# Designing a minibinder against a phage single-stranded DNA-binding protein

A surface that mixes aromatic rings, prolines and charges poses an awkward problem: a binder has to cover the greasy patches without leaving buried polar groups unpartnered. The target here, a single-stranded DNA-binding protein from an uncultured Caudovirales phage, offered such a surface across its strands and loops.

Target sequence: MAFKFNPNAAEDRKYVSKAGTYTATVQASKQDYLPPRADLYARITFVTSEGETVFGDLFAKPDKNGGHERLEQFLAATASDEEIKEYVAGGELEVDESFLERILARAKGRTLKVRVTERKYTKKDGTEGVAYQASFFTRLPGGPAANPF

The starting design, a helical minibinder of 93 residues: MVKVDKKQLKAAKKQLKAIKEFGPKDFDPIELILIEESFEETYDEIKAKKKLTKKEKEYMKETLKLYEEFLAFMGKKEKFKDVKELEKLLEKL

Here is the predicted structure of the unmutated complex.
Amino acid sequence: MAFKFNPNAAEDRKYVSKAGTYTATVQASKQDYLPPRADLYARITFVTSEGETVFGDLFAKPDKNGGHERLEQFLAATASDEEIKEYVAGGELEVDESFLERILARAKGRTLKVRVTERKYTKKDGTEGVAYQASFFTRLPGGPAANPF
Amino acid sequence: MVKVDKKQLKAAKKQLKAIKEFGPKDFDPIELILIEESFEETYDEIKAKKKLTKKEKEYMKETLKLYEEFLAFMGKKEKFKDVKELEKLLEKL
């Protein structure tokens, strides 16, 4: 009898539990379609300098004001100077699956500041819960290269 | 404007099925909040419309069924009344 080994079965993660600004590294990302509208988005896994995990979400569709504020913040925070020139030279950017895949592949392992915010929600048992998300992104003074924390 | 993409809809249904299979403790609450907001955005668009094509109606009926299943999963029974109101509205459009 055979089974498929899951290498992450014993992994223990600690999650950010306080709002605030953190220095963090992009550890991983996954693209998906959010039900029911099937909006394309990417979920990004950040690990802070203290070793805690928090997620952020980037949507392909425009935000409420018709722009892409969060995406632009993320690009500015994670892109090298050369990549920024590439984005500027390209004019209008089409945000699709291949674009998100490219920018996230580039961002992996890079360091930025993330602002973690609280979201209150109602748990299934009716009590109030608090969740945390990486909501805003800022470029480090030295750029996206590895931070020696 | 609601746009129907069968491939993307199938992917979204698969994600909802996974959430139901593993339970809410296996998912980040932010993702669940985002899903609920996506349902609410869809219904705000429906409320603003005066008529829908047959294809749009079928899509909306299917998403209302998913929304009801999601609300039951989240324990938000108080919102079933809203689902019933939307079902009635869809029959008019």
């Amino acid at each position: 009898m055979a089974f498929k080994f899951n290498p992450n079965a014993a992994e223990d993660r600690k999650y950010v539990s306080k709002a605030g600004t953190y220095t963090a590294t992009v550890q991983a990302s996954k693209q998906d379609y959010l039900p029911p509208r099937a909006d394309l988005y990417a979920r990004i896994t950040f690990v802070t300098s203290e070793g805690e995990t928090v997620f952020g979400d980037l949507f392909a569709k425009p935000d409420k004001n018709g722009g892409h504020e969060r995406l632009e913040q993320f690009l500015a925070a994670t892109a090298s100077d050369e990549e920024i020139k590439e984005y500027v030279a390209g004019g209008e950017l089409e945000v699709d699956e291949s674009f998100l895949e490219r920018i996230l592949a580039r961002a992996k392992g890079r360091t930025l500041k993330v602002r973690v915010t609280e979201r209150k929600y109602t748990k299934k048992d009716g009590t109030e819960g608090v969740a945390y998300q990486a909501s805003f992104f800022t470029r480090l003074p030295g750029g996206p290269a590895a931070n020696p924390f | 404007m609601v746009k129907v993409d069968k491939k993307q809809l199938k992917a979204a249904k698969k994600q909802l099925k996974a959430i139901k299979e593993f339970g809410p403790k296996d998912f980040d609450p932010i993702e669940l909040i985002l899903i609920e907001e996506s349902f609410e955005e869809t219904y705000d668009e429906i409320k603003a419309k005066k008529k829908l094509t047959k294809k749009e109606k079928e899509y909306m009926k299917e998403t209302l069924k998913l929304y009801e299943e999601f609300l039951a999963f989240m324990g938000k029974k108080e919102k079933f009344k809203d689902v019933k109101e939307l079902e009635k509205l869809l029959e008019k459009l």

A script chose the swaps, and each variant was compared with the working design, the best one so far. All structures and binding effects came from a computer model, without laboratory measurement.

## E to K at position 41

The binder's E41, in helix 2, formed salt bridges with target R37 and K61. Reversing its charge left predicted binding about the same. The lysine still lay against R37 despite the like charges, suggesting that those bridges contributed little.

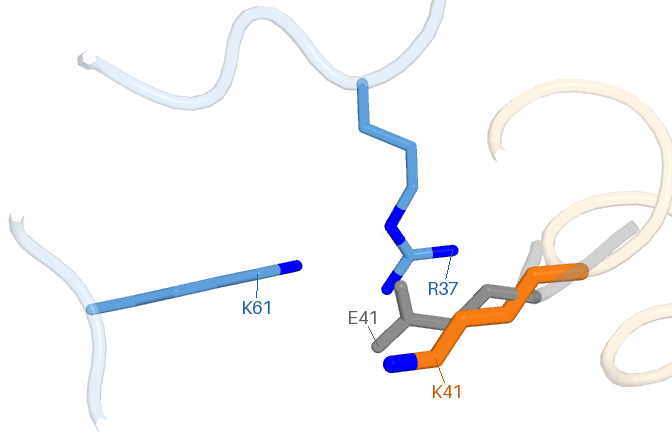
E to K at position 41 near target R37 and K61, with the old side chain gray, the new one orange and target residues blue. Dashes in these pictures mark polar contacts in a single prediction; the description keeps to bonds found in a majority of the models.

## A to K at position 11, I to L at 30, E to F at 31

Binder A11 touched target Y33, I30 rested against R119 and residues 131–133, and E31 paired with R43. The predicted effect was neutral. K11 kept Y33, L30 met F55 and Q133, and F31 reached target L34, so new packing may have offset the lost contacts.

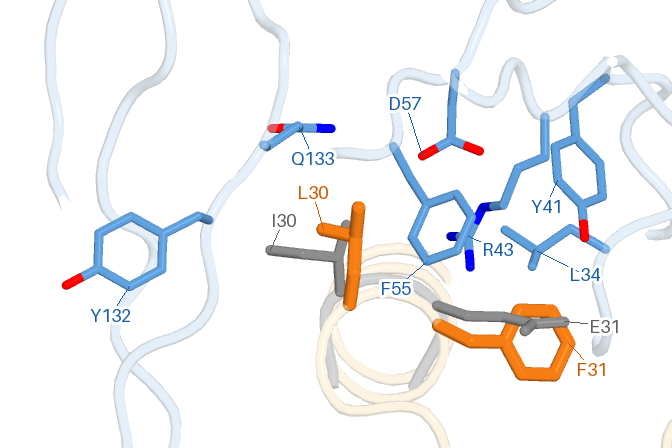
I to L at position 30 and E to F at 31, near target L34, R43, F55 and Q133.

## S to R at position 38

The binder's S38, in helix 2, hydrogen-bonded to the target backbone at P35 and R37. Arginine was predicted to weaken binding. It paired with target D39 but sat beside the positive K61, apparently a poor trade for serine's backbone bonds.

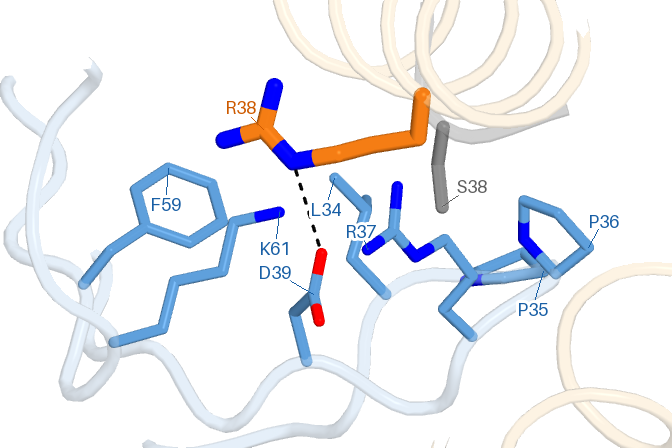
S to R at position 38, near target P35, R37, D39 and K61.

## A to I at position 11, L to S at 16, E to D at 41

Binder A11 and L16, in helix 1, touched target Y33 and P35 respectively, while E41 bridged R37 and K61. Predicted binding held steady. I11 added target A38, S16 made no lasting contact, and D41 switched to K64. Gains and losses may have cancelled.

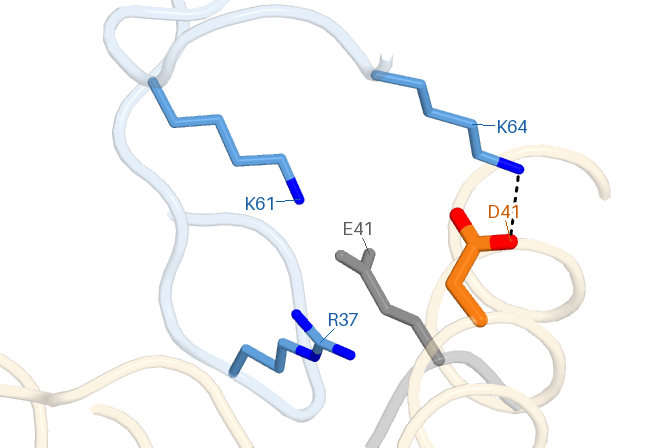
E to D at position 41, with target R37, K61 and K64.

## S to L at position 38, E to Y at 45

Both binder residues engaged target R37, S38 through a backbone hydrogen bond and E45 through a salt bridge. This variant was a poorer predicted binder. L38 lay against target L34, D39 and F59, while Y45 found no steady partner. Either polar loss could have been responsible.

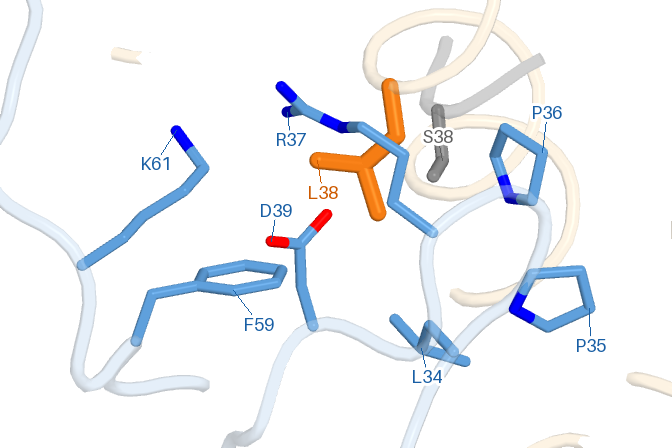
S to L at position 38, near target L34, R37, D39 and F59.

## A to I at position 12, L to F at 34, I to L at 35

Binder A12 and I35 touched target P35, while binder L34 sat against target L34, D57 and F59. Predicted binding was far weaker. The model could not place the binder reliably, so crowding by the larger residues is only a guess.

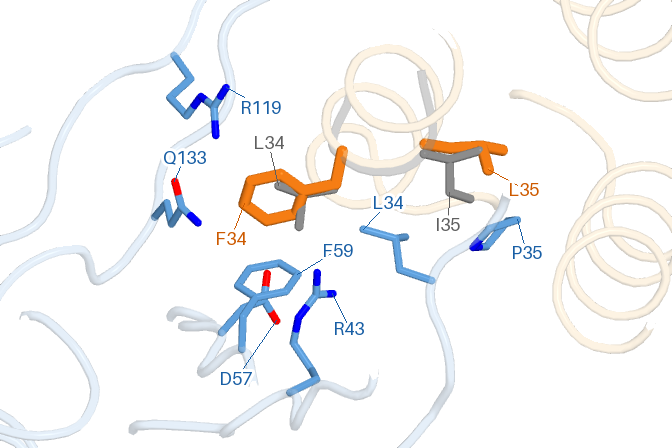
L to F at position 34 and I to L at 35, with target L34, P35, D57 and F59.

## L to T at position 9, E to L at 41

Binder L9 only grazed target P36 and A38, whereas E41 held two salt bridges. Predicted binding was essentially unchanged. T9 had no stable contact and L41 leaned on target R37, again suggesting that this charge was dispensable.

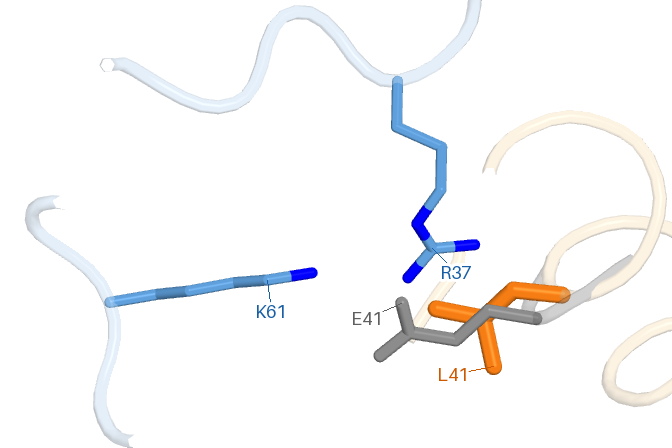
E to L at position 41, beside target R37 and K61.

## Q to E at position 8, I to E at 30, E to D at 62

Binder Q8 touched target Y33, I30 covered R119 and residues 131–133, and E62 had no regular partner. The predicted effect was negative. E8 kept Y33, and E30 paired with R119 but lost A131 and Y132. Partly burying a charge may have cost more than the bridge returned.

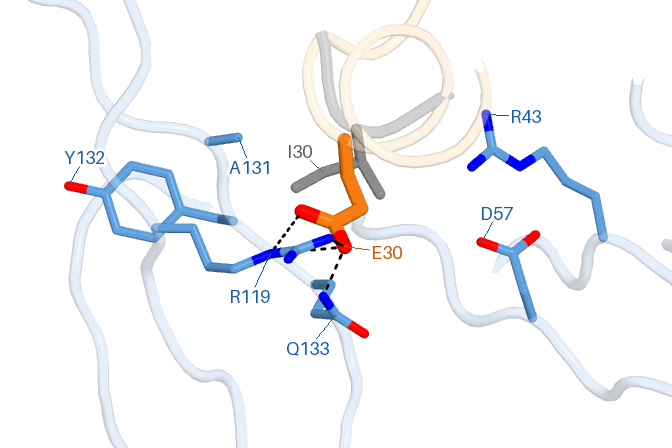
I to E at position 30, near target R119, A131, Y132 and Q133.

## Q to A at position 8, I to N at 30

Binder Q8 lay against target Y33, and I30 met Y132 with a side chain incapable of hydrogen bonding. Predicted binding became far stronger, making this the working design.

A8 retained Y33, while N30 hydrogen-bonded to the backbone of Y132 and touched Q133. Binder L32 and M74 also gained contacts with target Y121 and K124. A short, neutral amide plausibly suited the available backbone, though neither swap was tested alone.

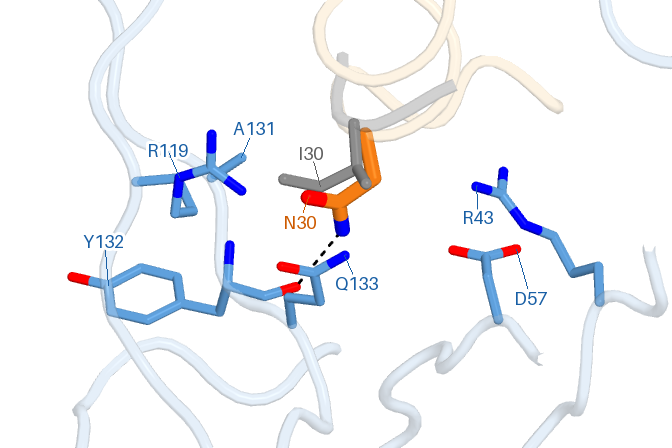
I to N at position 30, near target Y132 and Q133.

## S to P at position 38

Binder S38 now touched target P36 and R37, bonding to the latter's backbone. Proline was predicted to weaken binding greatly, and no reliable complex emerged. It lacks serine's hydroxyl and may also have distorted helix 2.

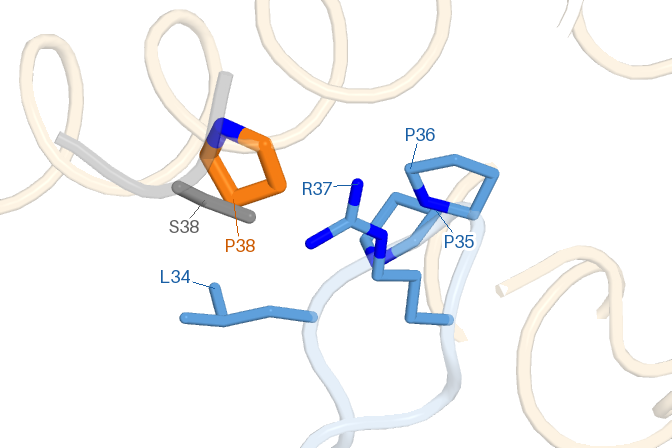
S to P at position 38, beside target P35, P36 and R37.

## E to R at position 31, L to P at 34, I to V at 35

Binder E31 paired with target R43, binder L34 covered the F59 patch, and I35 touched P35. The result was a far poorer predicted binder, with no trustworthy placement. A proline within the helix and repulsion from R43 were both plausible causes.

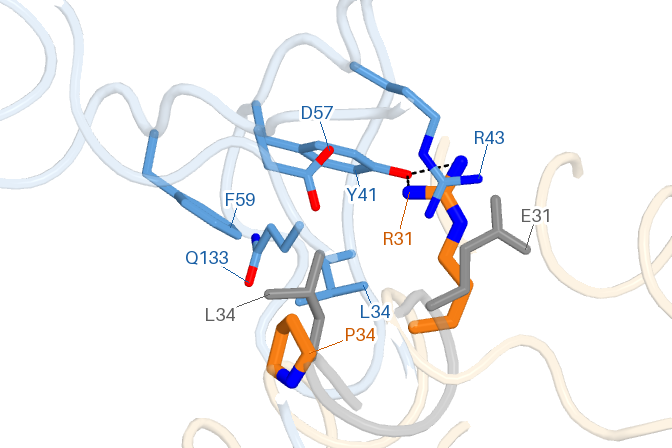
L to P at position 34 and E to R at 31, with target R43, D57 and F59.

## A to P at position 8, L to V at 16

In the binder's helix 1, A8 contacted target Y33 and L16 brushed P35. Predicted binding came out much weaker. P8 moved to target A38, V16 had no steady contact, and binder A12 lost Y33 and A38. Proline may have disturbed how the helix was seated.

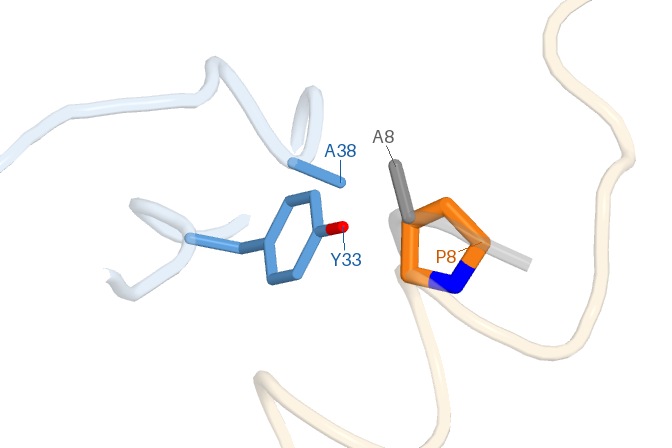
A to P at position 8, near target Y33 and A38.

## I to V at position 35

The binder's I35 rested on target P35. Shortening it made no appreciable difference to predicted binding, and isoleucine stayed. Valine preserved the contact, suggesting that it was not the main problem in the earlier triple swap.

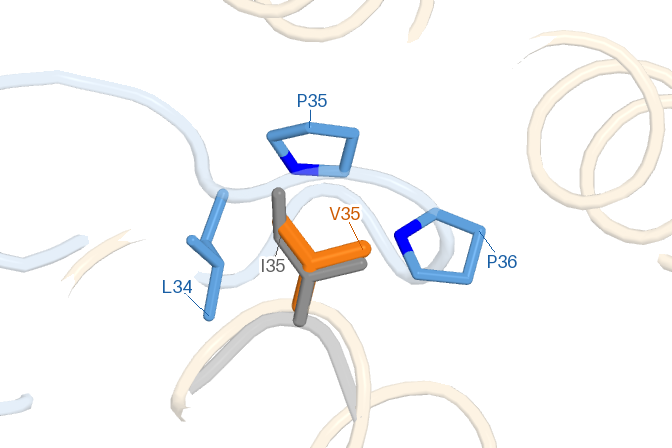
I to V at position 35, beside target L34, P35 and P36.

## T to Q at position 63

Binder T63, in helix 3, touched target P36. Glutamine was predicted to strengthen binding and was carried forward. It reached both P36 and R37, and binder T42 regained a hydrogen bond to R37. The longer side chain probably enclosed this target loop more fully.

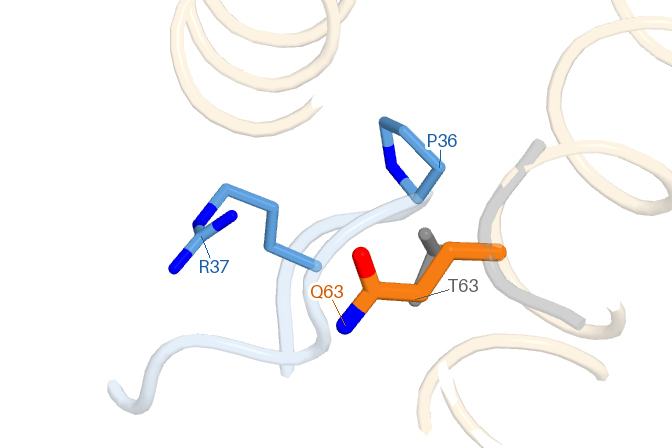
T to Q at position 63, beside target P36 and R37.

## N to Q at position 30, L to H at 34, I to W at 35

Binder N30 bonded to target Y132, while binder L34 and I35 covered the F59 patch and P35. The predicted effect was strongly negative. Q30 kept the backbone bond, H34 bonded to target D39 and W35 met P36, but the binder shifted and helix 1 lost contacts with Y33. Added bulk may have forced the move.

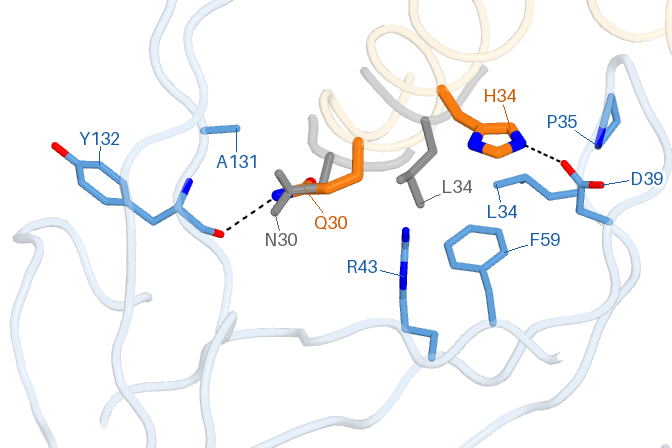
L to H at position 34 and N to Q at 30, near target D39, R43, F59 and Y132.

## A to H at position 12

Binder A12 nestled among target Y33, P35 and A38. This single swap made predicted binding far weaker. Histidine kept only P35, and binder Q15 lost its hydrogen bond to target Y41. The niche was probably too small for a ring.

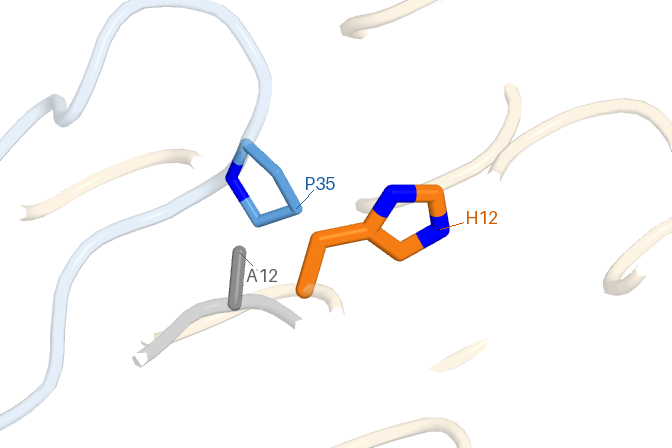
A to H at position 12 near target P35, with the old binder laid onto the new pose.

## P to L at position 29, I to Q at 35, S to Y at 38

Binder P29 lay against target Y121 and A131, I35 against P35, and S38 bonded to the R37 backbone. The swaps gave a much poorer predicted binder. Q35 bonded to target D39 and Y38 touched R37, but L29 lost contact and N30 lost its bond to Y132. The binder shifted, perhaps to accommodate the larger side chains.

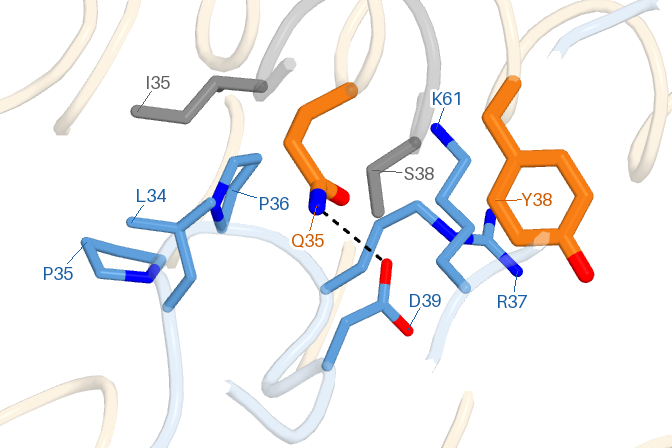
I to Q at position 35 and S to Y at 38 near target P36, R37 and D39, with the old binder laid onto the new pose.

## Q to E at position 15, T to L at 42, L to M at 66

Binder Q15 and T42 hydrogen-bonded to target Y41 and R37 respectively, and L66 touched P35 and P36. Predicted binding was stronger, and all three swaps were kept.

E15 touched P35 but sat near the like-charged target D32, while L42 lay against R37 and M66 against P36. These contacts did not explain the gain. It may have come from the binder's loop, where K25 and D26 formed a backbone hydrogen bond and a salt bridge, respectively, with target R43.

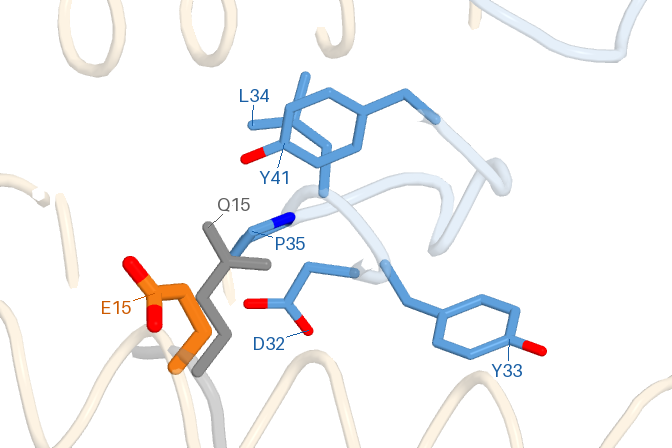
Q to E at position 15, near target D32, P35 and Y41.

## What this target wants from a binder

That last variant was the best overall, with a confidently modelled interface and far stronger predicted binding than the start. It carried A8, E15, N30, L42, Q63 and M66.

Final sequence: MVKVDKKALKAAKKELKAIKEFGPKDFDPNELILIEESFEELYDEIKAKKKLTKKEKEYMKEQLKMYEEFLAFMGKKEKFKDVKELEKLLEKL

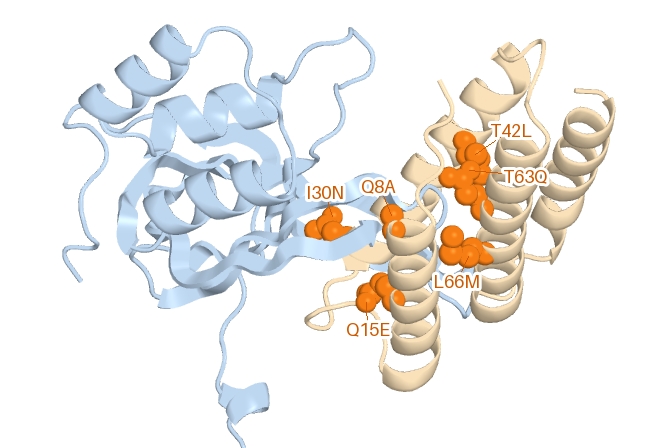
The final complex, with the target pale blue, the binder pale orange and side chains that differ from the start as orange spheres.

The predictions favored a binder that surrounded target residues 33–38 and laid helix 2 across the neighboring strands. Around the target loop, that meant a small alanine at binder position 12, isoleucine or valine at 35, a backbone-bonding serine at 38 and glutamine at 63. Over the strands, the best design used proline at 29, asparagine at 30 and leucine at 34, although these positions were only changed alongside others.

Binder position 41 tolerated acidic, basic and nonpolar residues, so its salt bridges appeared optional. The predictions argued against bulk at 12, replacing the serine at 38, and combinations that enlarged the residues at 34 and 35 or put new prolines into the contacting helices.